Engineer: The target is a deazaflavin-dependent oxidoreductase (nitroreductase family) from Actinomycetes: MQPQDYSARTAYRPPKRLYARLNRLIGVPLARLGWTPSDVVSLEVRGRSSGRTRSTPVVLARYEGATYVVSLAGEAQWVRNVRADGGRAVLRRRKPVEVILEELPVAERAPILAAYLHQSARRGGDDAAAGQARNYFGLAGTATLEDFAAIADRYPVFRVRRLA

The starting minibinder is: SYDEEVLKLFFEFVEKAKKSDSLDEMKKLWREFEKAAEEIPDDPEDNDPDDDGDPYGLFGPNFEFMLTFRRIFFPNQ

Co-folded model of the target and the binder:
Amino acid sequence: MQPQDYSARTAYRPPKRLYARLNRLIGVPLARLGWTPSDVVSLEVRGRSSGRTRSTPVVLARYEGATYVVSLAGEAQWVRNVRADGGRAVLRRRKPVEVILEELPVAERAPILAAYLHQSARRGGDDAAAGQARNYFGLAGTATLEDFAAIADRYPVFRVRRLA
Amino acid sequence: SYDEEVLKLFFEFVEKAKKSDSLDEMKKLWREFEKAAEEIPDDPEDNDPDDDGDPYGLFGPNFEFMLTFRRIFFPNQ
């Protein structure tokens, strides 16, 4: 079977139900307590309908001295919530850091998507990176920047700016 | 609750994994945990429409958890 059907790649792609459950029950608490790698944090956003704070664990990407958040699930609810609240969010790993998430134009996303994958390779090696390329992006492990650019419109990417 | 049953299974996995001698054995134990935990129903829906149980965070198909798990439970290894 080919990887995911990219003609349907516009909206939310939920993770396997068990993974979502484990991230809620274990992932968010571990990230909030700082018991995860330093690039894994809790992202807290205001729910656009309820006004309640919603938490999700995210992996921060670093690229050329700046920090980014990538939505691997596409236009997930947290993306919609952030957009509805002017980009306001809190990144929490032990201590809260108030930020503005500034959404990147599609043309600027590819290097960040590649950097995210490269960061994962450093933790898990080339086989893990190939698995991530396939499982999250539908790309071969040998994917180029042009390959990432071709799919970049599916993955919202935000630059992190601390509120000062 | 069903969430508590999943947590019980998860911590049983952790205890078995602490006794494991290899990454391959830990992966086998993880797959056994996944199979058992998938059988446990969701608790009644109380989801905020602003939250859909996303995302691909720490746990996912790419084994990010295994790297974090080793650091938390075997910090000097």

All structures and binding outcomes here are computed, not measured.

Round one puts asparagine in place of Asp52 and phenylalanine in place of Tyr56, in a binder loop. Asp52 hydrogen-bonds to target Tyr12; Tyr56 rests against target Pro15, Leu72, Ala73 and Tyr136. Would this hurt the binder's grip?

Analyst: No, predicted binding holds steady, and the starting design remains our template. Asn52 loses the hydrogen bond, while Phe56 keeps the ring's contacts and adds target Tyr12, suggesting the hydroxyl is dispensable.

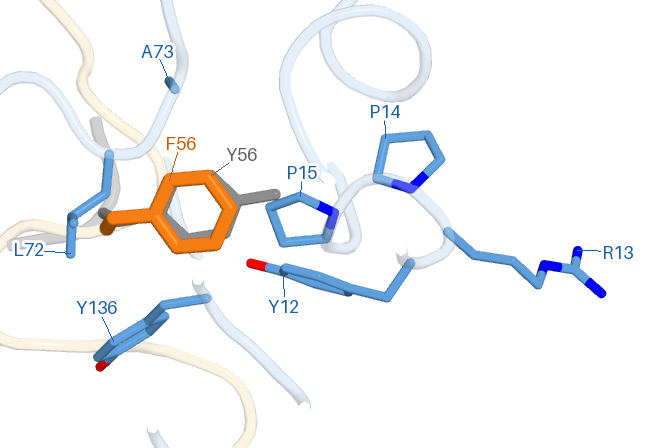
Phenylalanine (orange) in place of Tyr56 (gray), with target residues in blue, including Pro15, Leu72 and Tyr136. In every panel, a dashed line is a polar contact in that particular model; the text follows the consensus of the predictions, so the two can differ.

Engineer: Next, alanine in place of Pro41, tryptophan in place of Asp50 and valine in place of Pro55. The prolines' backbones bond to target Arg21 and Asn23, respectively; Asp50 pairs with target Arg48 and hydrogen-bonds to Ser49 and Ser50. Keep or toss?

Analyst: Toss; predicted binding is far worse, with no reliable placement on the target. Tryptophan cannot reproduce that carboxylate network, a plausible cause among three mutations.

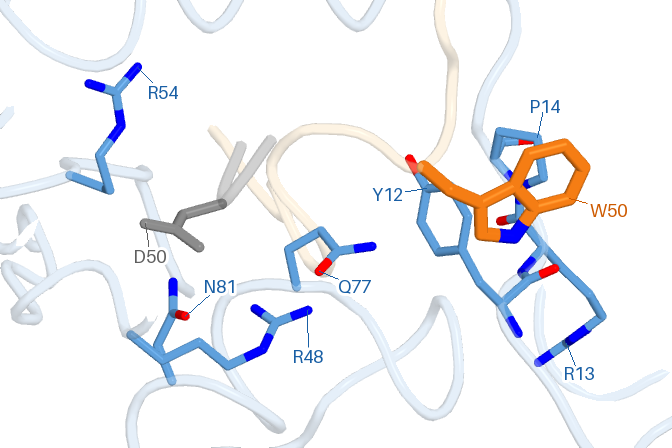
Tryptophan in place of Asp50, overlaid on the earlier pose, with target Arg48, Arg54 and Asn81.

Engineer: Try proline in place of Glu38, proline in place of Asp54 and leucine in place of Tyr56. Glu38, in helix two, pairs with target Lys16; Asp54 only grazes the target; Tyr56 nestles by target Leu72. Where does this land?

Analyst: Below the template, as modelled. Pro38 loses contact, Pro54 meets target Pro15 and Ala20, and Leu56 reaches only Tyr12 and Leu72. The lost salt bridge and missing ring may both matter.

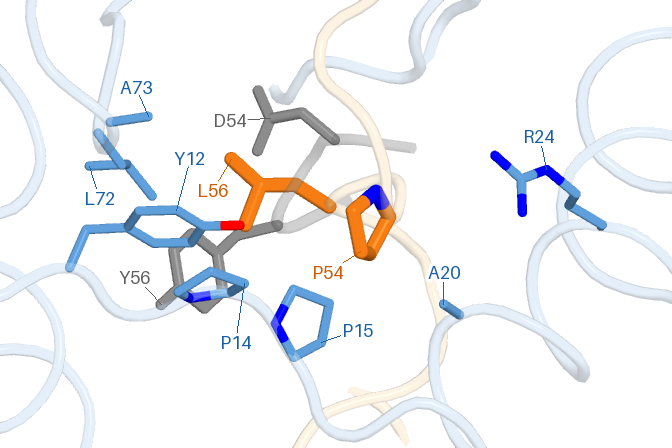
Leucine in place of Tyr56 and proline in place of Asp54, with target Tyr12, Pro15 and Leu72.

Engineer: Consider phenylalanine in place of Pro55 and glutamine in place of Phe59. Both loop residues bond to target Asn23 through their backbones, and Phe59 covers target Leu22 and Ile26. Worth adopting?

Analyst: No, predicted binding declines. Phe55 leans on target Asn23 and Pro57, but Gln59 only skims the surface, probably leaving that hydrophobic patch poorly covered.

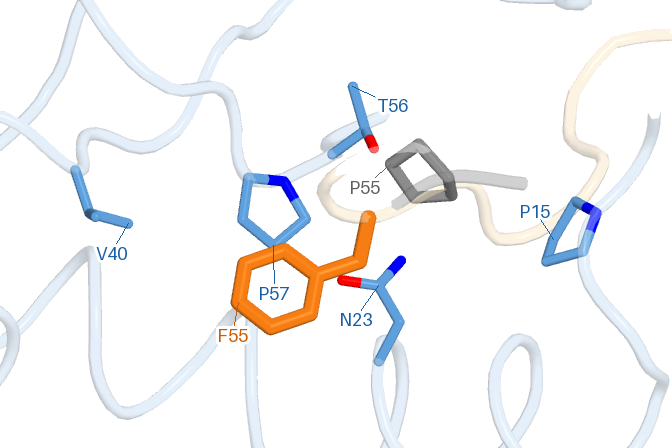
Phenylalanine in place of Pro55, with target Asn23, Thr56 and Pro57.

Engineer: Now serine in place of the loosely contacting Asp54, and glycine in place of Pro55, which bonds to target Asn23. What happens to engagement?

Analyst: Probably stronger engagement, so this becomes the template. Ser54 meets target Pro15, Gly55 hydrogen-bonds to target Thr56, and binder Gly57 gains a backbone bond with target Pro57. Added flexibility may let the loop settle against that strand.

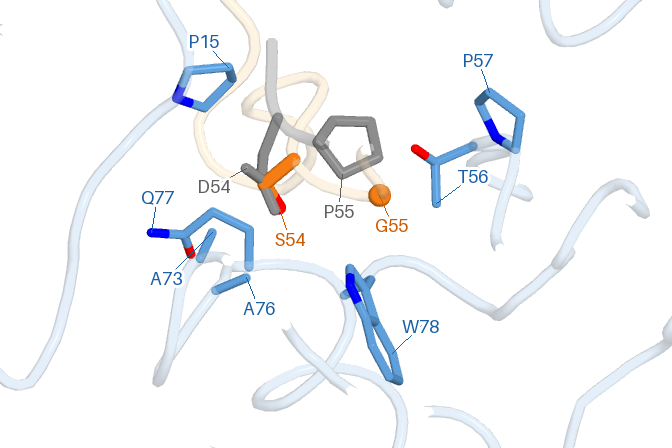
Serine in place of Asp54 and glycine in place of Pro55, with target Pro15, Thr56 and Pro57.

Engineer: Take phenylalanine in place of Asp3 and proline in place of Gly53. Asp3, in helix one, pairs with target Arg21 and Arg24; Gly53 brushes the surface. Would this be preferred?

Analyst: No, the template is predicted to bind far better. Phe3 retains only target Leu25, and Pro53 touches Ala20. Losing both salt bridges and stiffening the loop could each contribute.

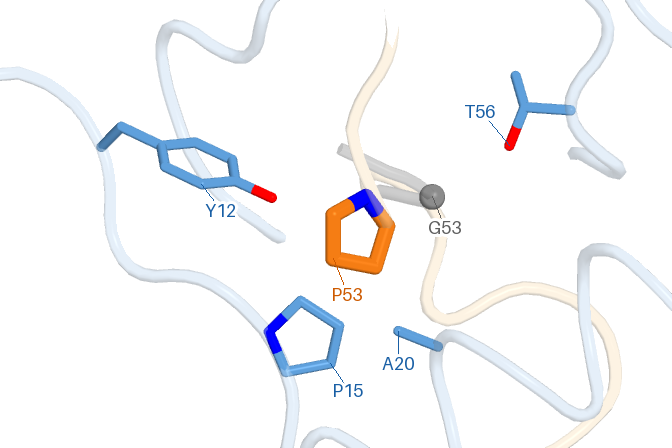
Proline in place of Gly53, with target Pro15, Ala20 and Thr56.

Engineer: Then asparagine in place of Gly57, which bonds to target Pro57, and methionine in place of Leu67, which touches target Gly124 from helix three. Would the grip suffer?

Analyst: No, it should hold, and the template stays. Asn57 makes only glancing contacts and Met67 none that persist. Binder Tyr56 takes over the backbone bond to target Pro57, perhaps compensating.

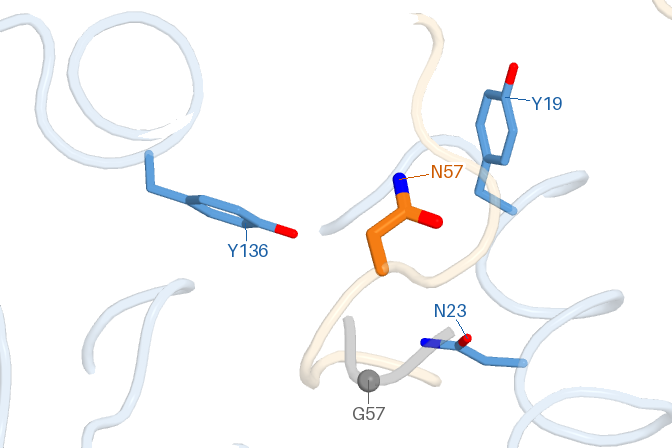
Asparagine in place of Gly57, the old binder overlaid on the new pose, with target Tyr19, Asn23 and Tyr136.

Engineer: Next, aspartate in place of Glu38 and glutamate in place of Asp42. Glu38 pairs with target Lys16, and the loop's Asp42 with target Arg17 and Arg21. Keep or toss?

Analyst: Either; predicted binding is about the same, so the template stands. Salt bridges to target Lys16 and Arg17 survive, suggesting charge matters more than length here.

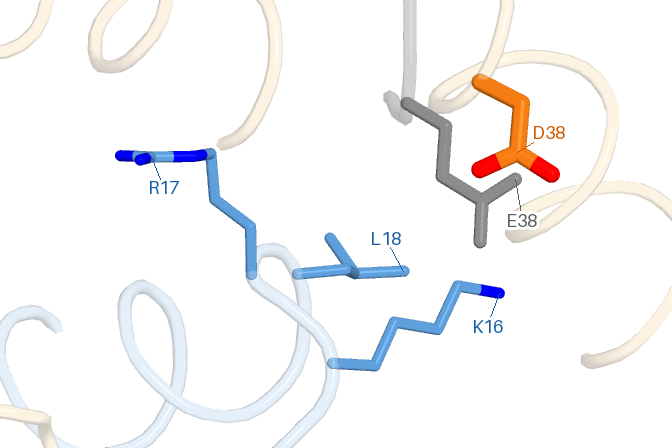
Aspartate in place of Glu38, with target Lys16, Arg17 and Leu18.

Engineer: Try proline in place of Phe33, methionine in place of Asp48 and arginine in place of Glu64. On the target, Phe33 touches Leu22, Asp48 pairs with Arg54, and Glu64 meets Ala128 and Gln132. Where does this land?

Analyst: Far below the template in the predictions, with no trustworthy pose. Proline could disrupt helix two, methionine cannot form a salt bridge, and arginine might repel target Arg123.

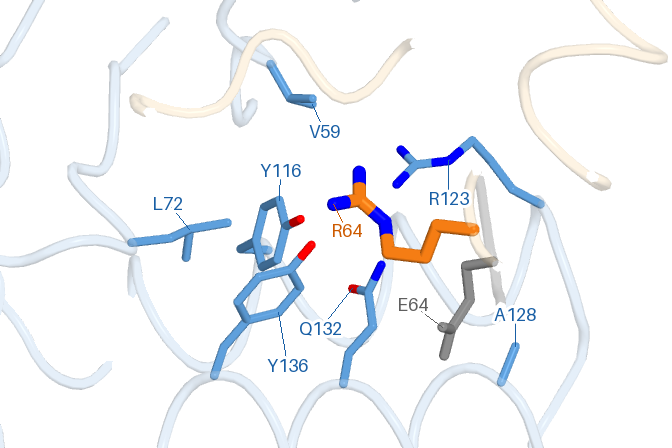
Arginine in place of Glu64, overlaid on the earlier pose, with target Arg123, Ala128 and Gln132.

Engineer: Consider aspartate in place of Leu23, glutamate in place of Arg71 and leucine in place of Phe74. Only Arg71, in helix three, has steady contact, lying against target Arg123 and bonding to its backbone. Worth adopting?

Analyst: Yes, predicted binding improves, and all three enter the template. Glu71 forms a salt bridge with target Arg123, while Asp23 and Leu74 stay out of contact. Turning like charges into opposite ones is the likeliest explanation, though it is not isolated.

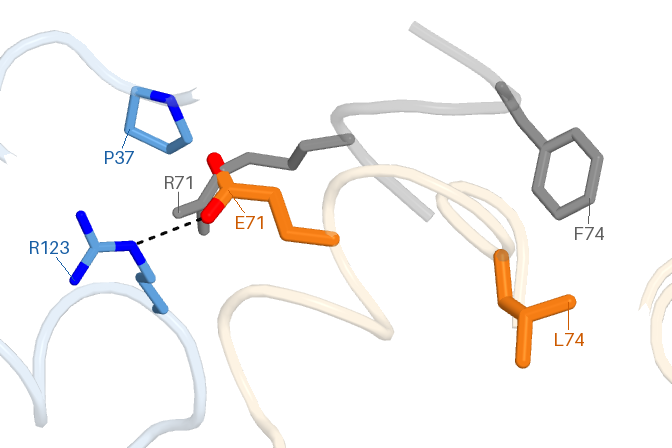
Glutamate in place of Arg71 and leucine in place of Phe74, with target Pro37 and Arg123.

Engineer: Now tryptophan in place of Phe10, which touches target Ile26 from helix one, and arginine in place of Gly55, which bonds to target Thr56. What do you expect for engagement?

Analyst: Probably much weaker engagement. Trp10 still meets target Ile26, but Arg55 abandons Thr56 and lies close to target Arg17. Its bulk and positive charge may displace the loop.

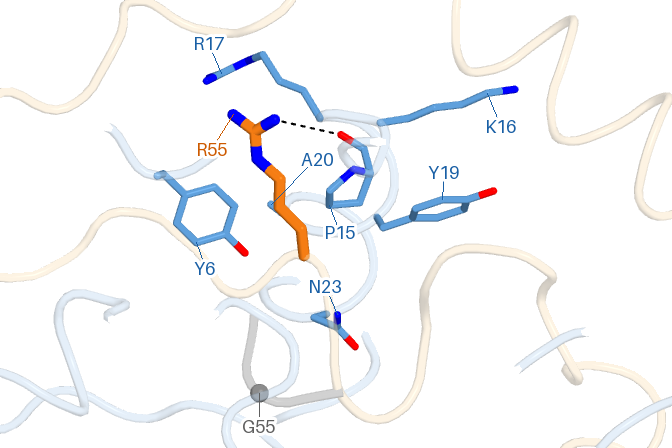
Arginine in place of Gly55, the old binder overlaid on the new pose, with target Pro15, Lys16 and Arg17.

Engineer: Take leucine in place of Asp50, valine in place of Ser54 and glycine in place of Asn62. Asp50 holds target Arg48, Ser49 and Ser50; the others touch only lightly. Would this be preferred?

Analyst: No, the template is expected to bind better. Leu50 loses contact, Val54 moves to target Asn23 and Arg24, and Gly62 stays marginal. As with tryptophan, losing Asp50's polar network is the main suspect.

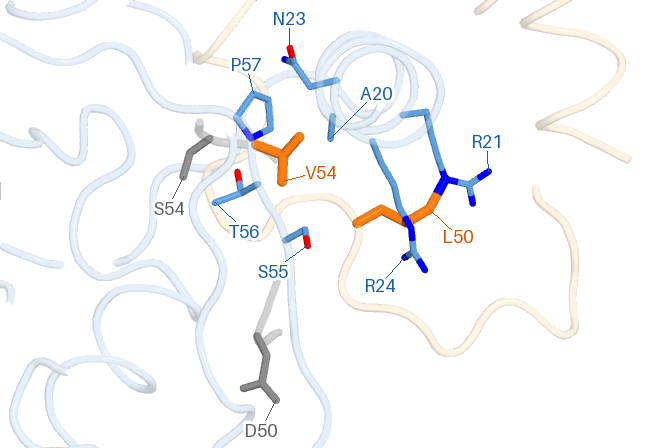
Leucine in place of Asp50 and valine in place of Ser54, the old binder overlaid on the new pose, with target Asn23 and Arg24.

Engineer: Then isoleucine in place of Gly57, histidine in place of Phe59 and leucine in place of Asn62. On the target, Gly57 bonds to Pro57, Phe59 covers Tyr19, Leu22 and Ile26, and Asn62 grazes Asn135. Would this hurt the grip?

Analyst: Yes, predicted binding weakens greatly. Ile57 loses the bond, Leu62 makes no lasting contact, and His59 shifts toward target Tyr12 and Pro15. Like glutamine, histidine may be too polar for the Leu22 and Ile26 patch.

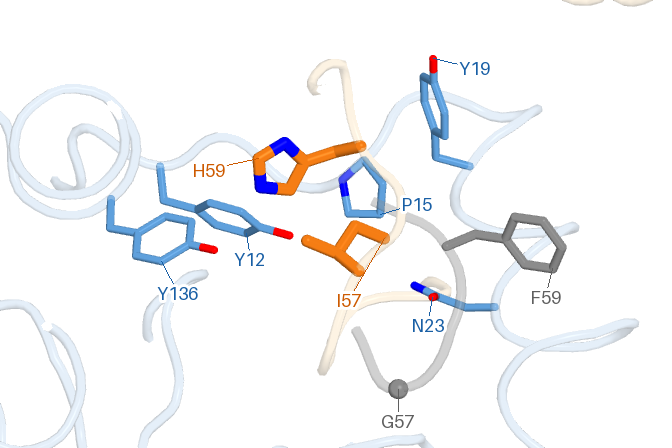
Histidine in place of Phe59 and isoleucine in place of Gly57, the old binder overlaid on the new pose, with target Tyr12, Pro15 and Tyr19.

Engineer: Next, glutamate in place of Asp42, which pairs with target Arg17 and Arg21, and isoleucine in place of Leu58, a loop residue touching target Gly27. Keep or toss?

Analyst: Keep; predicted binding improves, and both join the template. Glu42 retains the salt bridge to target Arg17, while Ile58 adds target Val40 and Pro57. Glu42 appeared earlier in a neutral pair, so isoleucine's fuller packing seems the likelier contributor.

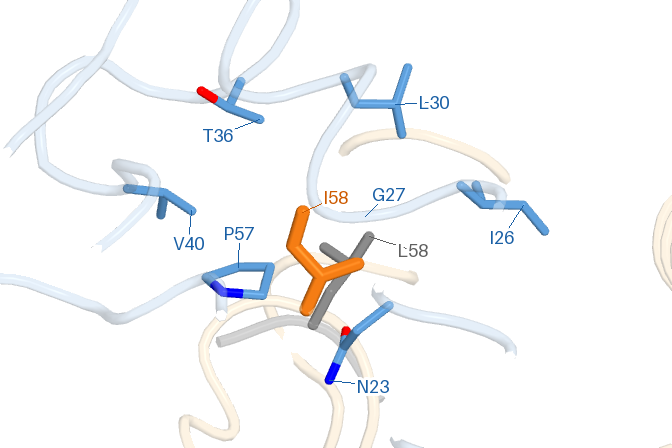
Isoleucine in place of Leu58, with target Gly27, Val40 and Pro57.

Engineer: Try phenylalanine in place of Tyr2 and lysine in place of Asp51. Tyr2 brushes target Arg21; Asp51 lies against target Arg54 and bonds to Arg17 through its backbone. Where does this land?

Analyst: Far below the template, as computed. Phe2 still just brushes target Arg21, whereas Lys51 sits near target Arg24, where repulsion is likely.

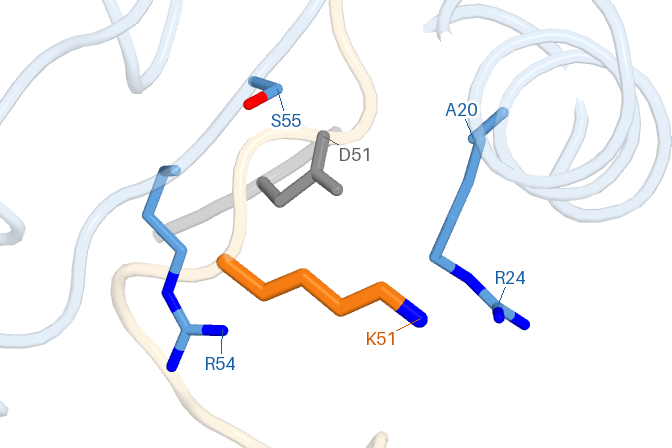
Lysine in place of Asp51, with target Arg24 and Arg54.

Engineer: Which design is best overall?

Analyst: The template from round fourteen, predicted to bind far better than the start: SYDEEVLKLFFEFVEKAKKSDSDDEMKKLWREFEKAAEEIPEDPEDNDPDDDGSGYGIFGPNFEFMLTFREIFLPNQ

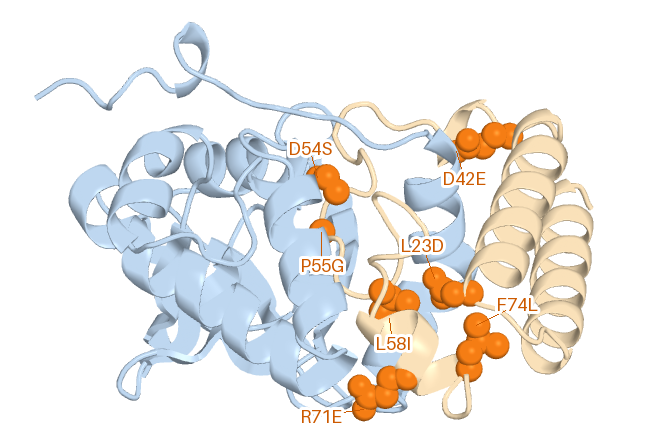
The final complex, with the target pale blue, the binder pale orange and side chains that differ from the start as orange spheres.

Engineer: What does this target want from a binder?

Analyst: The predictions favor acidic side chains facing its basic surface: binder Asp3 against target Arg21 and Arg24, Glu38 against Lys16, Glu42 against Arg17, Asp48 against Arg54, Asp50 against Arg48 and its neighboring serines, and Glu71 against Arg123.

They also favor small residues at binder positions 53 to 55, followed by hydrophobic anchors: an aromatic ring at 56 by target Leu72, Ile58 against target Val40 and Pro57, and Phe59 over target Leu22 and Ile26.

They disfavor positive charges near the target's arginines, hydrophobic replacements for Asp50, polar residues at binder 59, bulk at 55 and prolines in helix two. Because every round combines mutations, each preference remains an inference.